# Side chains at the interface of a minibinder and a DUF985 protein

The starting design was a 66-residue minibinder that rested two helices against its target, a DUF985 domain-containing protein (possibly a single domain of it).

Target sequence: MTQDRSGTGNSAVALIEQLRLQPHPEGGWYRETWRAGTQPGTGGERAAGTAILFLLRAGESSHWHRVDAEELWIWQAGDPLELRLAESDYAEVTSLRLGADVAQGEAPQGVVPTGHWQATRPLTPDEGAHGWSLVSCVVVPGFDFAGFELAPPGWEPGQDTSGQGTSEKGTPGQE

Starting design: NGQERQLKKFARFLRKWKRELEELKKKKSKLAKEWYELKLKFYKMFLEMYKEEKAQYEKDMAAANQ

Predicted starting complex, target first:
Amino acid sequence: MTQDRSGTGNSAVALIEQLRLQPHPEGGWYRETWRAGTQPGTGGERAAGTAILFLLRAGESSHWHRVDAEELWIWQAGDPLELRLAESDYAEVTSLRLGADVAQGEAPQGVVPTGHWQATRPLTPDEGAHGWSLVSCVVVPGFDFAGFELAPPGWEPGQDTSGQGTSEKGTPGQE
Amino acid sequence: NGQERQLKKFARFLRKWKRELEELKKKKSKLAKEWYELKLKFYKMFLEMYKEEKAQYEKDMAAANQ
């Protein structure tokens, strides 16, 4: 079992191939690995949960988006990952560093409450960087396209300047 | 039929995104162009998901009619 998993053997390209990941529209690479069956009381045809593997290389990011379900981010390997959150368009952004080094304040898991804005990016250390971050993302109830909302590039929560088109209805989906 | 309702919901979602893409295409700013390109990538991904779900629904309906 002592396979070489040093940084020299674990390139992002190799992981993408080995894990059979496909390109994500925002950058990065993913594959849905699990989809639960439907459950009574969850809206009928919606899975009880879904999980993906998600890999981001240095310089890639998951842009601000939100979903109509809770999402659990589970750090798996590589560089730490910054998970940024905001409760609403107007809320201050908070952040959590996902990773294995609990002594240094990294959390192995982070929860995004339903409807909160979320965004992520790898945190590339000055020394010993892998150049990529690998996570699992679990959505409960399972991911549904109708509950997905994507913010435009350059938009961030909490940057409200009075009168600049930031209304509850217009900010992410309007320009 | 829950599957059928889900497909109709998905089709409406795709039509909404298509309309938004057409509106963005009319705008000339650099930000609007970047937004258009990003939404287009997501639209293509969702369209493929829809096609897969529709194909599965048609198989299920054929099986149920036997």
């Amino acid at each position: 079992m002592t396979q070489d998993r040093s940084g020299t053997g674990n390139s992002a390209v190799a992981l993408i191939e080995q894990l059979r990941l496909q390109p994500h529209p925002e950058g990065g690479w993913y594959r849905e690995t699990w989809r639960a069956g439907t459950q009574p009381g969850t809206g009928g045809e919606r899975a009880a949960g879904t999980a993906i593997l998600f890999l981001l290389r240095a310089g890639e990011s998951s842009h601000w988006h939100r979903v109509d379900a809770e999402e659990l981010w589970i750090w798996q390997a590589g560089d730490p990952l910054e998970l940024r959150l905001a409760e609403s368009d107007y809320a201050e952004v908070t952040s959590l560093r996902l990773g294995a080094d609990v002594a240094q304040g990294e959390a192995p898991q982070g929860v995004v409450p339903t409807g909160h804005w979320q965004a992520t990016r790898p945190l590339t250390p000055d020394e010993g960087a892998h150049g990529w971050s690998l996570v699992s993302c679990v959505v409960v109830p399972g991911f549904d396209f109708a509950g997905f909302e994507l913010a435009p590039p350059g938009w961030e929560p909490g940057q409200d300047t009075s009168g600049q088109g930031t209304s509850e209805k217009g900010t992410p989906g309007q320009e | 039929n829950g599957q059928e309702r889900q497909l109709k919901k998905f089709a409406r979602f795709l039509r909404k995104w298509k309309r938004e893409l057409e509106e963005l295409k009319k705008k000339k700013s650099k930000l609007a162009k970047e937004w258009y390109e990003l939404k287009l990538k997501f639209y293509k991904m969702f369209l493929e998901m829809y096609k897969e779900e529709k194909a599965q629904y048609e198989k299920d309906m054929a099986a149920a009619n036997q």

The first helix lay along the target's Asp144–Phe148 stretch, where binder Gln6 and Lys9 made polar contacts and Phe10, Phe13 and Trp17 supplied aromatic packing. The second helix covered the target's His24–Glu26, Tyr30 and a largely nonpolar surface from Phe143 to Pro153.

All structures and effects described here came from computational prediction, and none was measured. Each candidate was made from, and compared with, the best design up to that point, called the current lead.

## The contact face of the second helix

Predicted affinity following Met45→Gly turned out lower. The methionine had packed against the target's Pro25 and Tyr30, whereas glycine only grazed Pro25, and the binder shifted. Removing the side chain probably sacrificed nonpolar contact, and glycine also tends to destabilize helices.

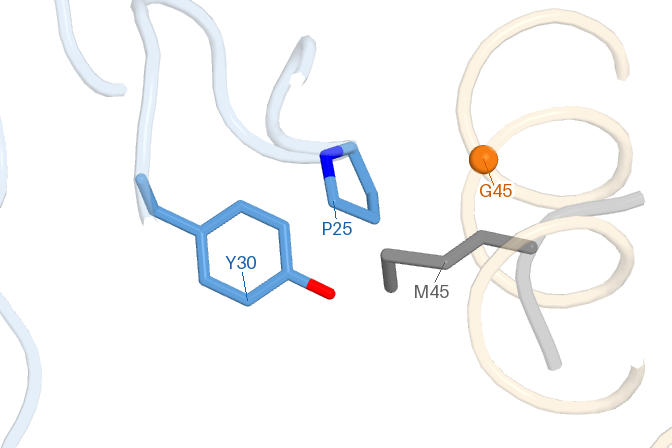
Met45→Gly beside target Pro25 and Tyr30, with the old side chain gray, the new one orange and target residues blue. Here and below, any dashes link polar atoms that lie close in one sampled model; a bond that most other predictions lack is treated as absent in the text.

The variant with Leu31→Phe and Trp35→Ile was predicted to bind far less tightly than the current lead. Both original residues had touched target Pro153, and the tryptophan also covered Leu150, Ala151 and Pro152. No reliable pose emerged. Losing a broad ring against the prolines is a plausible cause, although the substitutions were not separated.

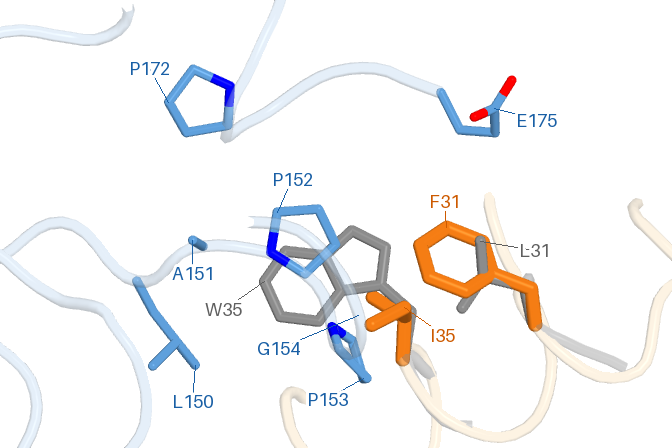
Leu31→Phe and Trp35→Ile, laid onto the earlier pose near target Leu150–Pro153.

The binder bearing Leu31→Glu and Phe42→Met was expected to hold the target less well. Glu31 made no lasting contact in place of leucine's with target Pro153. Met42 still reached the target's Pro25, Phe148 and Leu150 but lost His24 and Glu26, suggesting that a flexible chain filled this site less completely than a ring.

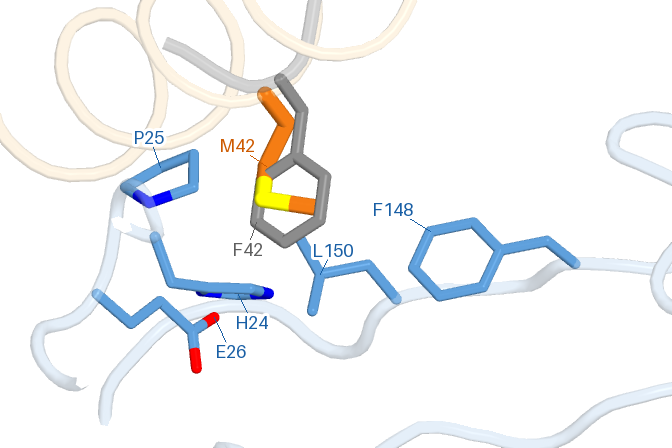
Phe42→Met among target His24, Pro25, Glu26, Phe148 and Leu150.

The effect of Trp35→Tyr with Phe42→Ile on predicted binding was detrimental. Tyr35 kept the packing against target Ala151–Pro153 and formed a hydrogen bond to the Leu150 backbone, while Ile42 no longer reached His24. The pair may therefore have combined a useful change with a costly one.

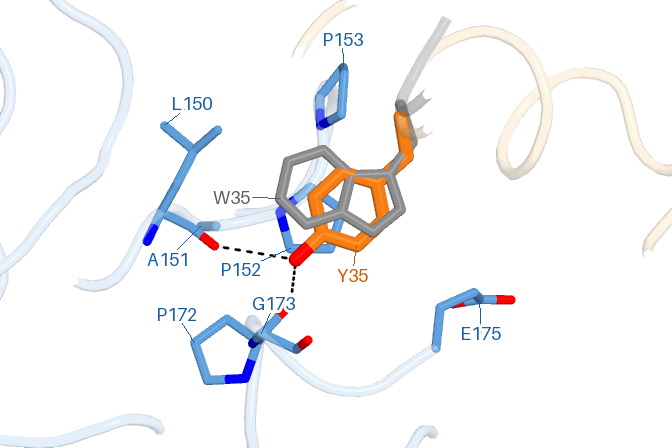
Trp35→Tyr beside target Leu150, Ala151, Pro152 and Pro153.

Computed affinity following Trp17→Phe, Phe42→Ile and Met45→Phe fell sharply. The smaller ring at position 17 lost target Phe148, and Ile42 retained only Pro25 and Leu150. Phe45 kept methionine's partners. Reduced cover of target Phe148 from both helices may explain the decline.

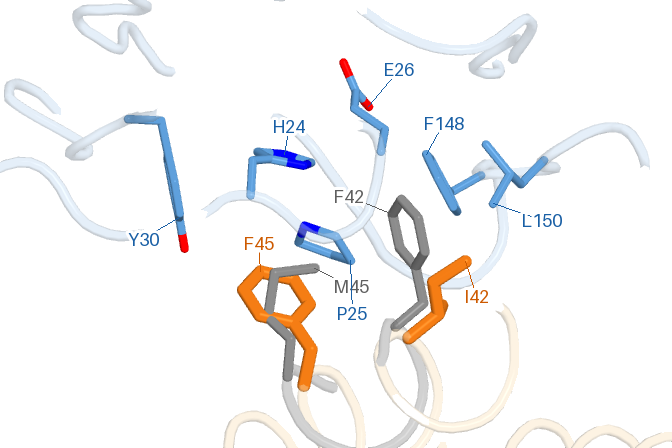
Phe42→Ile and Met45→Phe near target His24–Glu26, Tyr30, Phe148 and Leu150.

## The Asp144 loop and the neighbouring nonpolar surface

The Lys9→Gly, Phe42→Tyr variant was modelled as a much weaker binder and had no dependable pose. Glycine removed the side chain that had formed a salt bridge with target Asp144, and tyrosine added a hydroxyl at a closely packed site. Either a less stable helix or a poorly accommodated hydroxyl could have been responsible.

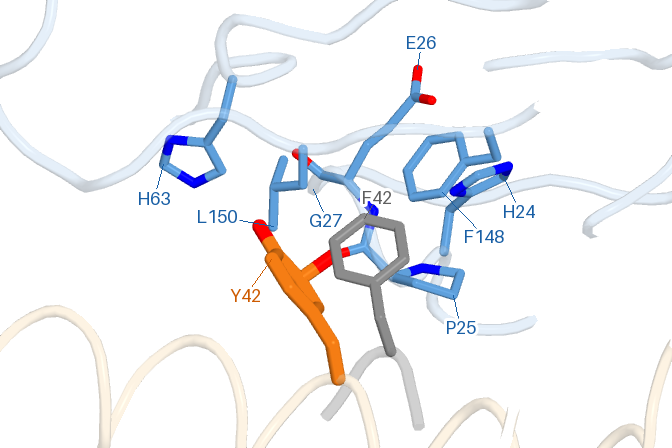
Phe42→Tyr among target His24–Gly27, His63, Phe148 and Leu150.

The binder bearing Lys9→Phe and Phe13→Leu was predicted to adhere far worse than the current lead. The original residues had both packed on target Phe145, with Phe13 also touching Ala146. The candidate could not be placed with confidence, so no new contacts were available to explain the result.

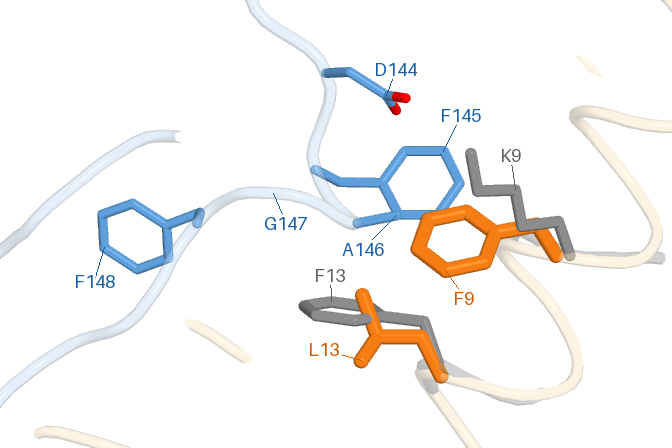
Lys9→Phe and Phe13→Leu, laid onto the earlier pose along target Asp144–Phe148.

The effect of Lys9→Ser with Phe13→Leu on predicted binding was roughly neutral, and the lead was retained. Serine gave up the salt bridge, leucine preserved the packing on target Phe145 and Ala146, and binder Leu14 and Trp17 gained contact with Phe145. The salt bridge thus appeared dispensable. Since Leu13 was tolerated here, the preceding loss pointed to Phe9, at least in that pairing.

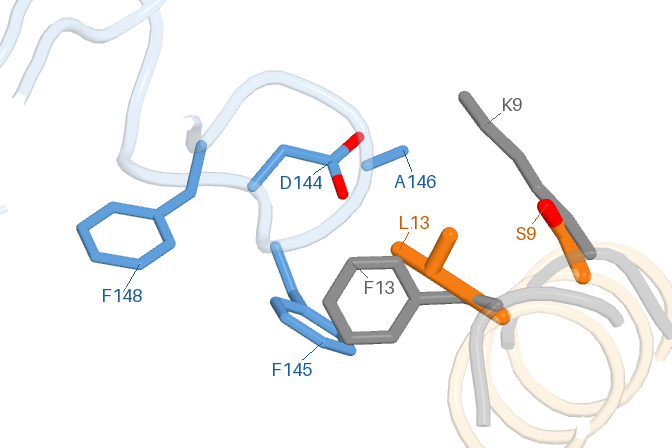
Lys9→Ser and Phe13→Leu beside target Asp144, Phe145, Ala146 and Phe148.

Predicted affinity following Phe10→Trp and Trp35→Val turned out far lower, with no trustworthy pose. A larger ring replaced the one against target Phe145, and a short branched side chain replaced the one over Leu150–Pro153. The result echoed the Ile35 candidate, although neither isolated position 35.

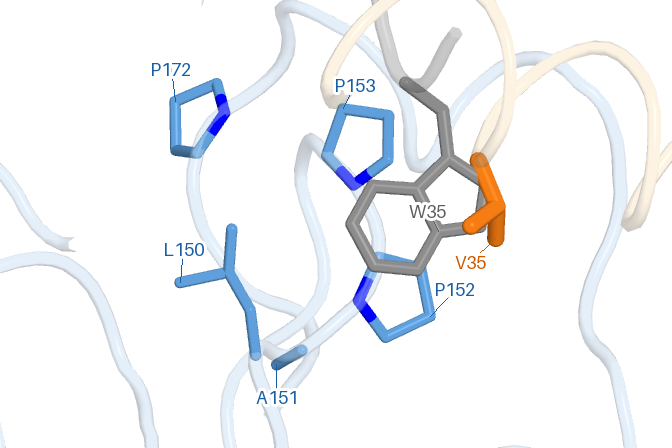
Trp35→Val beside target Leu150–Pro153 and Pro172.

The variant with Phe42→Ile alone was computed to bind far less tightly. Isoleucine kept the target's Glu26, Phe148 and Leu150 but lost His24 and Pro25, so the flat ring was probably needed to span both sides of the site. The milder loss when Trp35→Tyr accompanied this substitution suggested that the tyrosine had partly compensated.

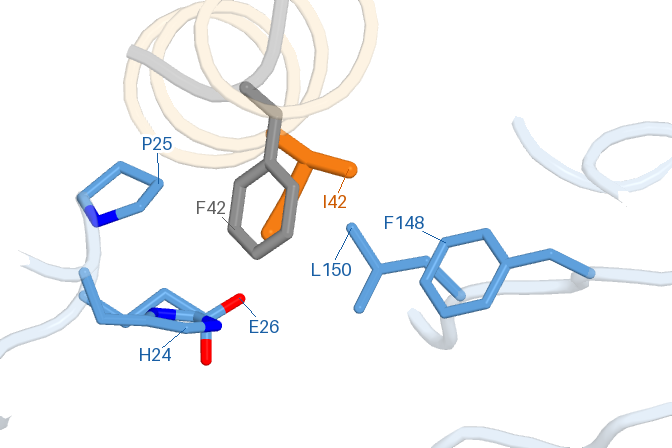
Phe42→Ile among target His24, Pro25, Glu26, Phe148 and Leu150.

The binder bearing Lys9→Glu, Phe13→Trp and Leu38→Arg was expected to hold the target much worse, and its pose was unresolved. Glutamate could have repelled target Asp144, and tryptophan could have crowded the adjoining loop. Arginine introduced a charge where leucine had packed on the target's Glu26, Leu150 and Pro153. Their individual effects remained unknown.

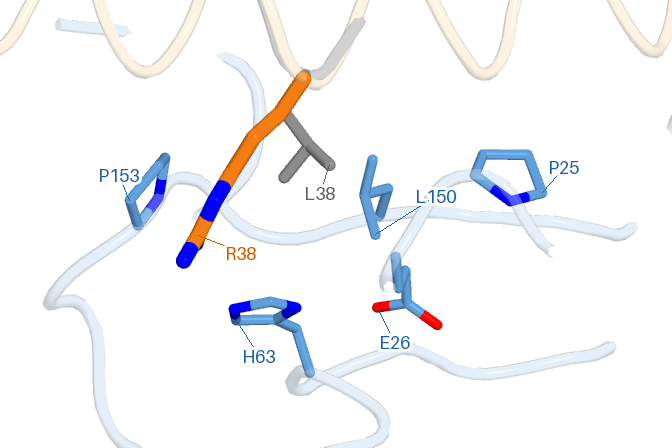
Leu38→Arg, laid onto the earlier pose near target Pro25, Glu26, His63, Leu150 and Pro153.

## The periphery and the aromatic positions

The effect of Lys27→Gln on predicted binding was about neutral, and it was not kept. Neither side chain had a persistent target contact from this position in the binder's connecting loop, which probably explains why the charge mattered little.

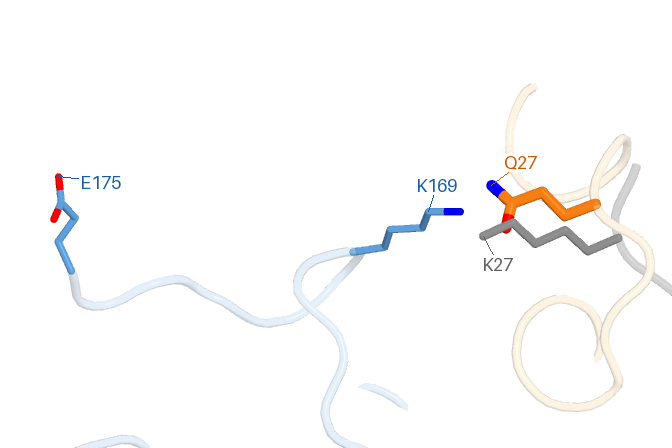
Lys27→Gln, shown with target Lys169 and Glu175.

Predicted affinity following Gln3→Arg and Trp35→Tyr turned out higher, and this candidate became the current lead. Gln3 had only brushed target Glu45, and Arg3 had no stable partner. Tyr35 again hydrogen-bonded to the target's Leu150 backbone while packing on Ala151–Pro153. A ring that also carried a suitably placed hydroxyl was the likelier source of the gain, although a contribution from Arg3 could not be excluded.

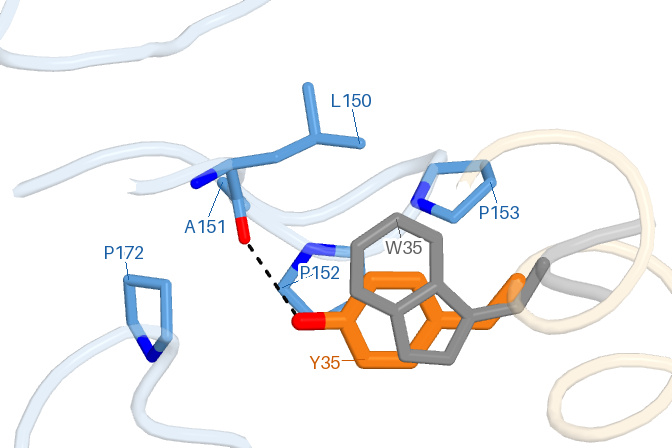
Trp35→Tyr beside target Leu150–Pro153 and Pro172.

The Phe42→Trp variant was predicted to bind far less tightly than the new lead. Tryptophan touched the same target residues as phenylalanine, so the local contacts did not explain the loss. Binder Lys9 and Phe13 lost contacts with target Asp144 and Ala146, respectively, hinting that the larger ring disturbed the fit elsewhere.

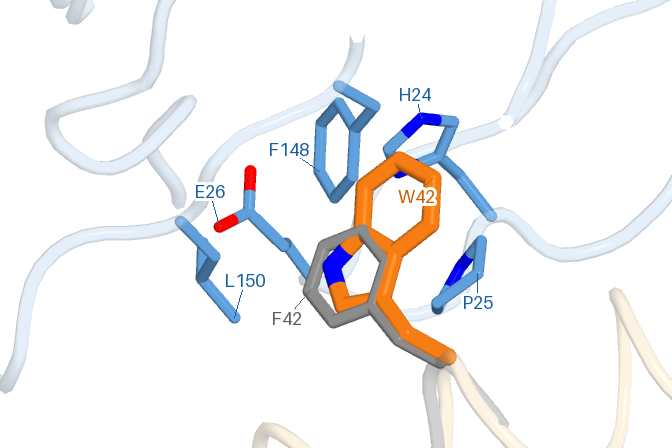
Phe42→Trp among target His24, Pro25, Glu26, Phe148 and Leu150.

## The first helix against Glu45 and Asp144

The binder bearing Phe13→Val was expected to hold the target better, and it became the current lead. Valine still packed on target Phe145 and Ala146. Binder Lys9 lost its salt bridge to Asp144, but also its unfavorable proximity to target Arg46. A compact side chain may have suited this loop, though the contacts gave no clear reason.

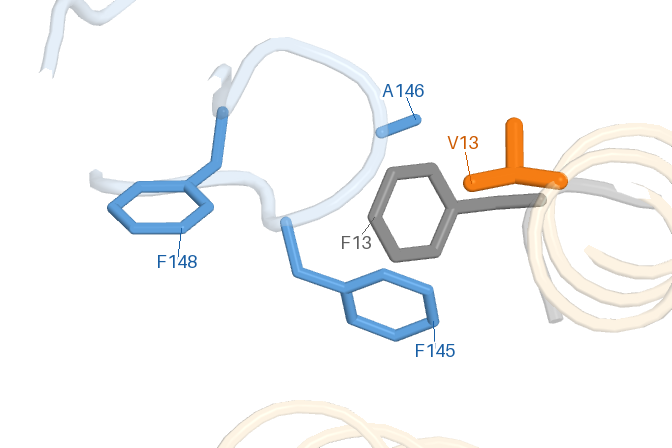
Phe13→Val beside target Phe145, Ala146 and Phe148.

The effect of Gln6→Arg on predicted binding was roughly neutral, leaving the lead unchanged. In that lead, Gln6 hydrogen-bonded to the backbone of target Glu45. Arginine exchanged this bond for a salt bridge with Asp144 but approached the target's positively charged Arg35, so the gains and costs may have cancelled.

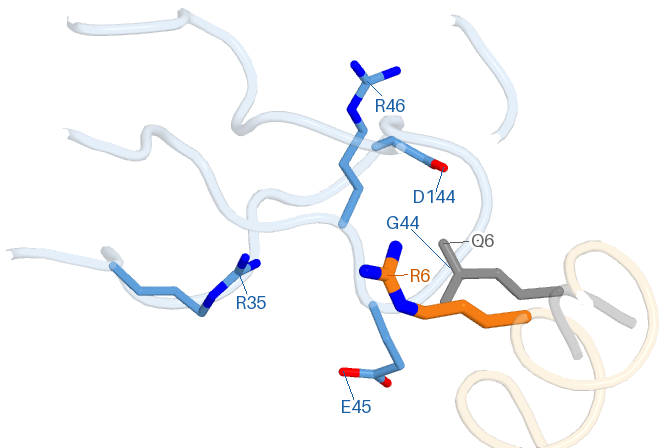
Gln6→Arg near target Arg35, Glu45, Arg46 and Asp144.

Computed affinity following Gln6→Arg, Phe10→Gln and Lys18→Glu turned out higher, and all three were carried forward. Arg6 again paired with target Asp144, now without the close approach to Arg35. Phe10 had packed along target Asp144–Ala146, whereas Gln10 hydrogen-bonded to Asp144 and still touched Phe145. Position 18 had no steady contact before or after. Because Arg6 alone had been neutral, the gain apparently required a companion substitution, most plausibly the polar Gln10.

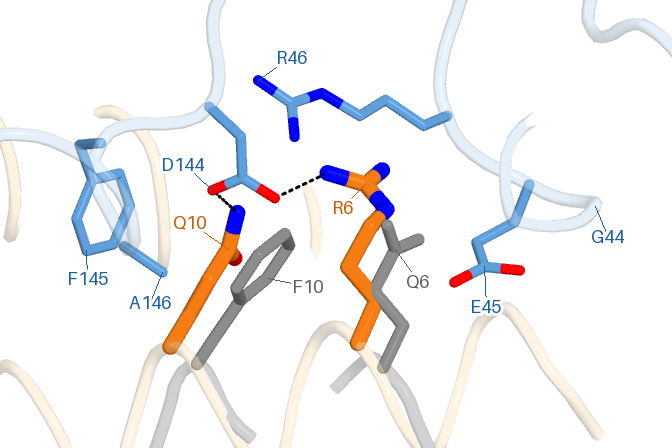
Gln6→Arg and Phe10→Gln near target Glu45, Arg46 and Asp144–Ala146.

## What the target favored

This last candidate was the best overall, with a confidently modelled interface and predicted binding far better than that of the starting design. It carried Gln3→Arg, Gln6→Arg, Phe10→Gln, Phe13→Val, Lys18→Glu and Trp35→Tyr.

Final design: NGRERRLKKQARVLRKWERELEELKKKKSKLAKEYYELKLKFYKMFLEMYKEEKAQYEKDMAAANQ

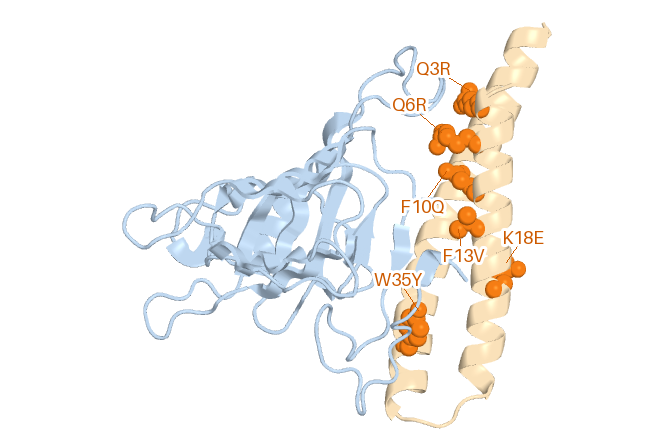
The final complex, with the target pale blue, the binder pale orange and the side chains that differ from the start as orange spheres.

On the second helix, the predictions favored phenylalanine at position 42, spanning the target's His24–Glu26, Phe148 and Leu150. They also favored tyrosine at 35, lying against the prolines and bonding to the Leu150 backbone, and a substantial nonpolar side chain such as methionine at 45. Binder Leu38, Phe46 and Trp17 completed the packing around target Phe143–Leu150, although none was tested alone.

On the first helix, the predictions favored a small nonpolar residue at 13 and the combination of Arg6 and Gln10 facing target Asp144, while the Lys9 salt bridge was expendable. They argued most clearly against isoleucine or tryptophan at 42 and glycine at 45. With less certainty, since other substitutions were present, they also disfavored branched aliphatic residues at 35 and glycine, phenylalanine or glutamate at 9.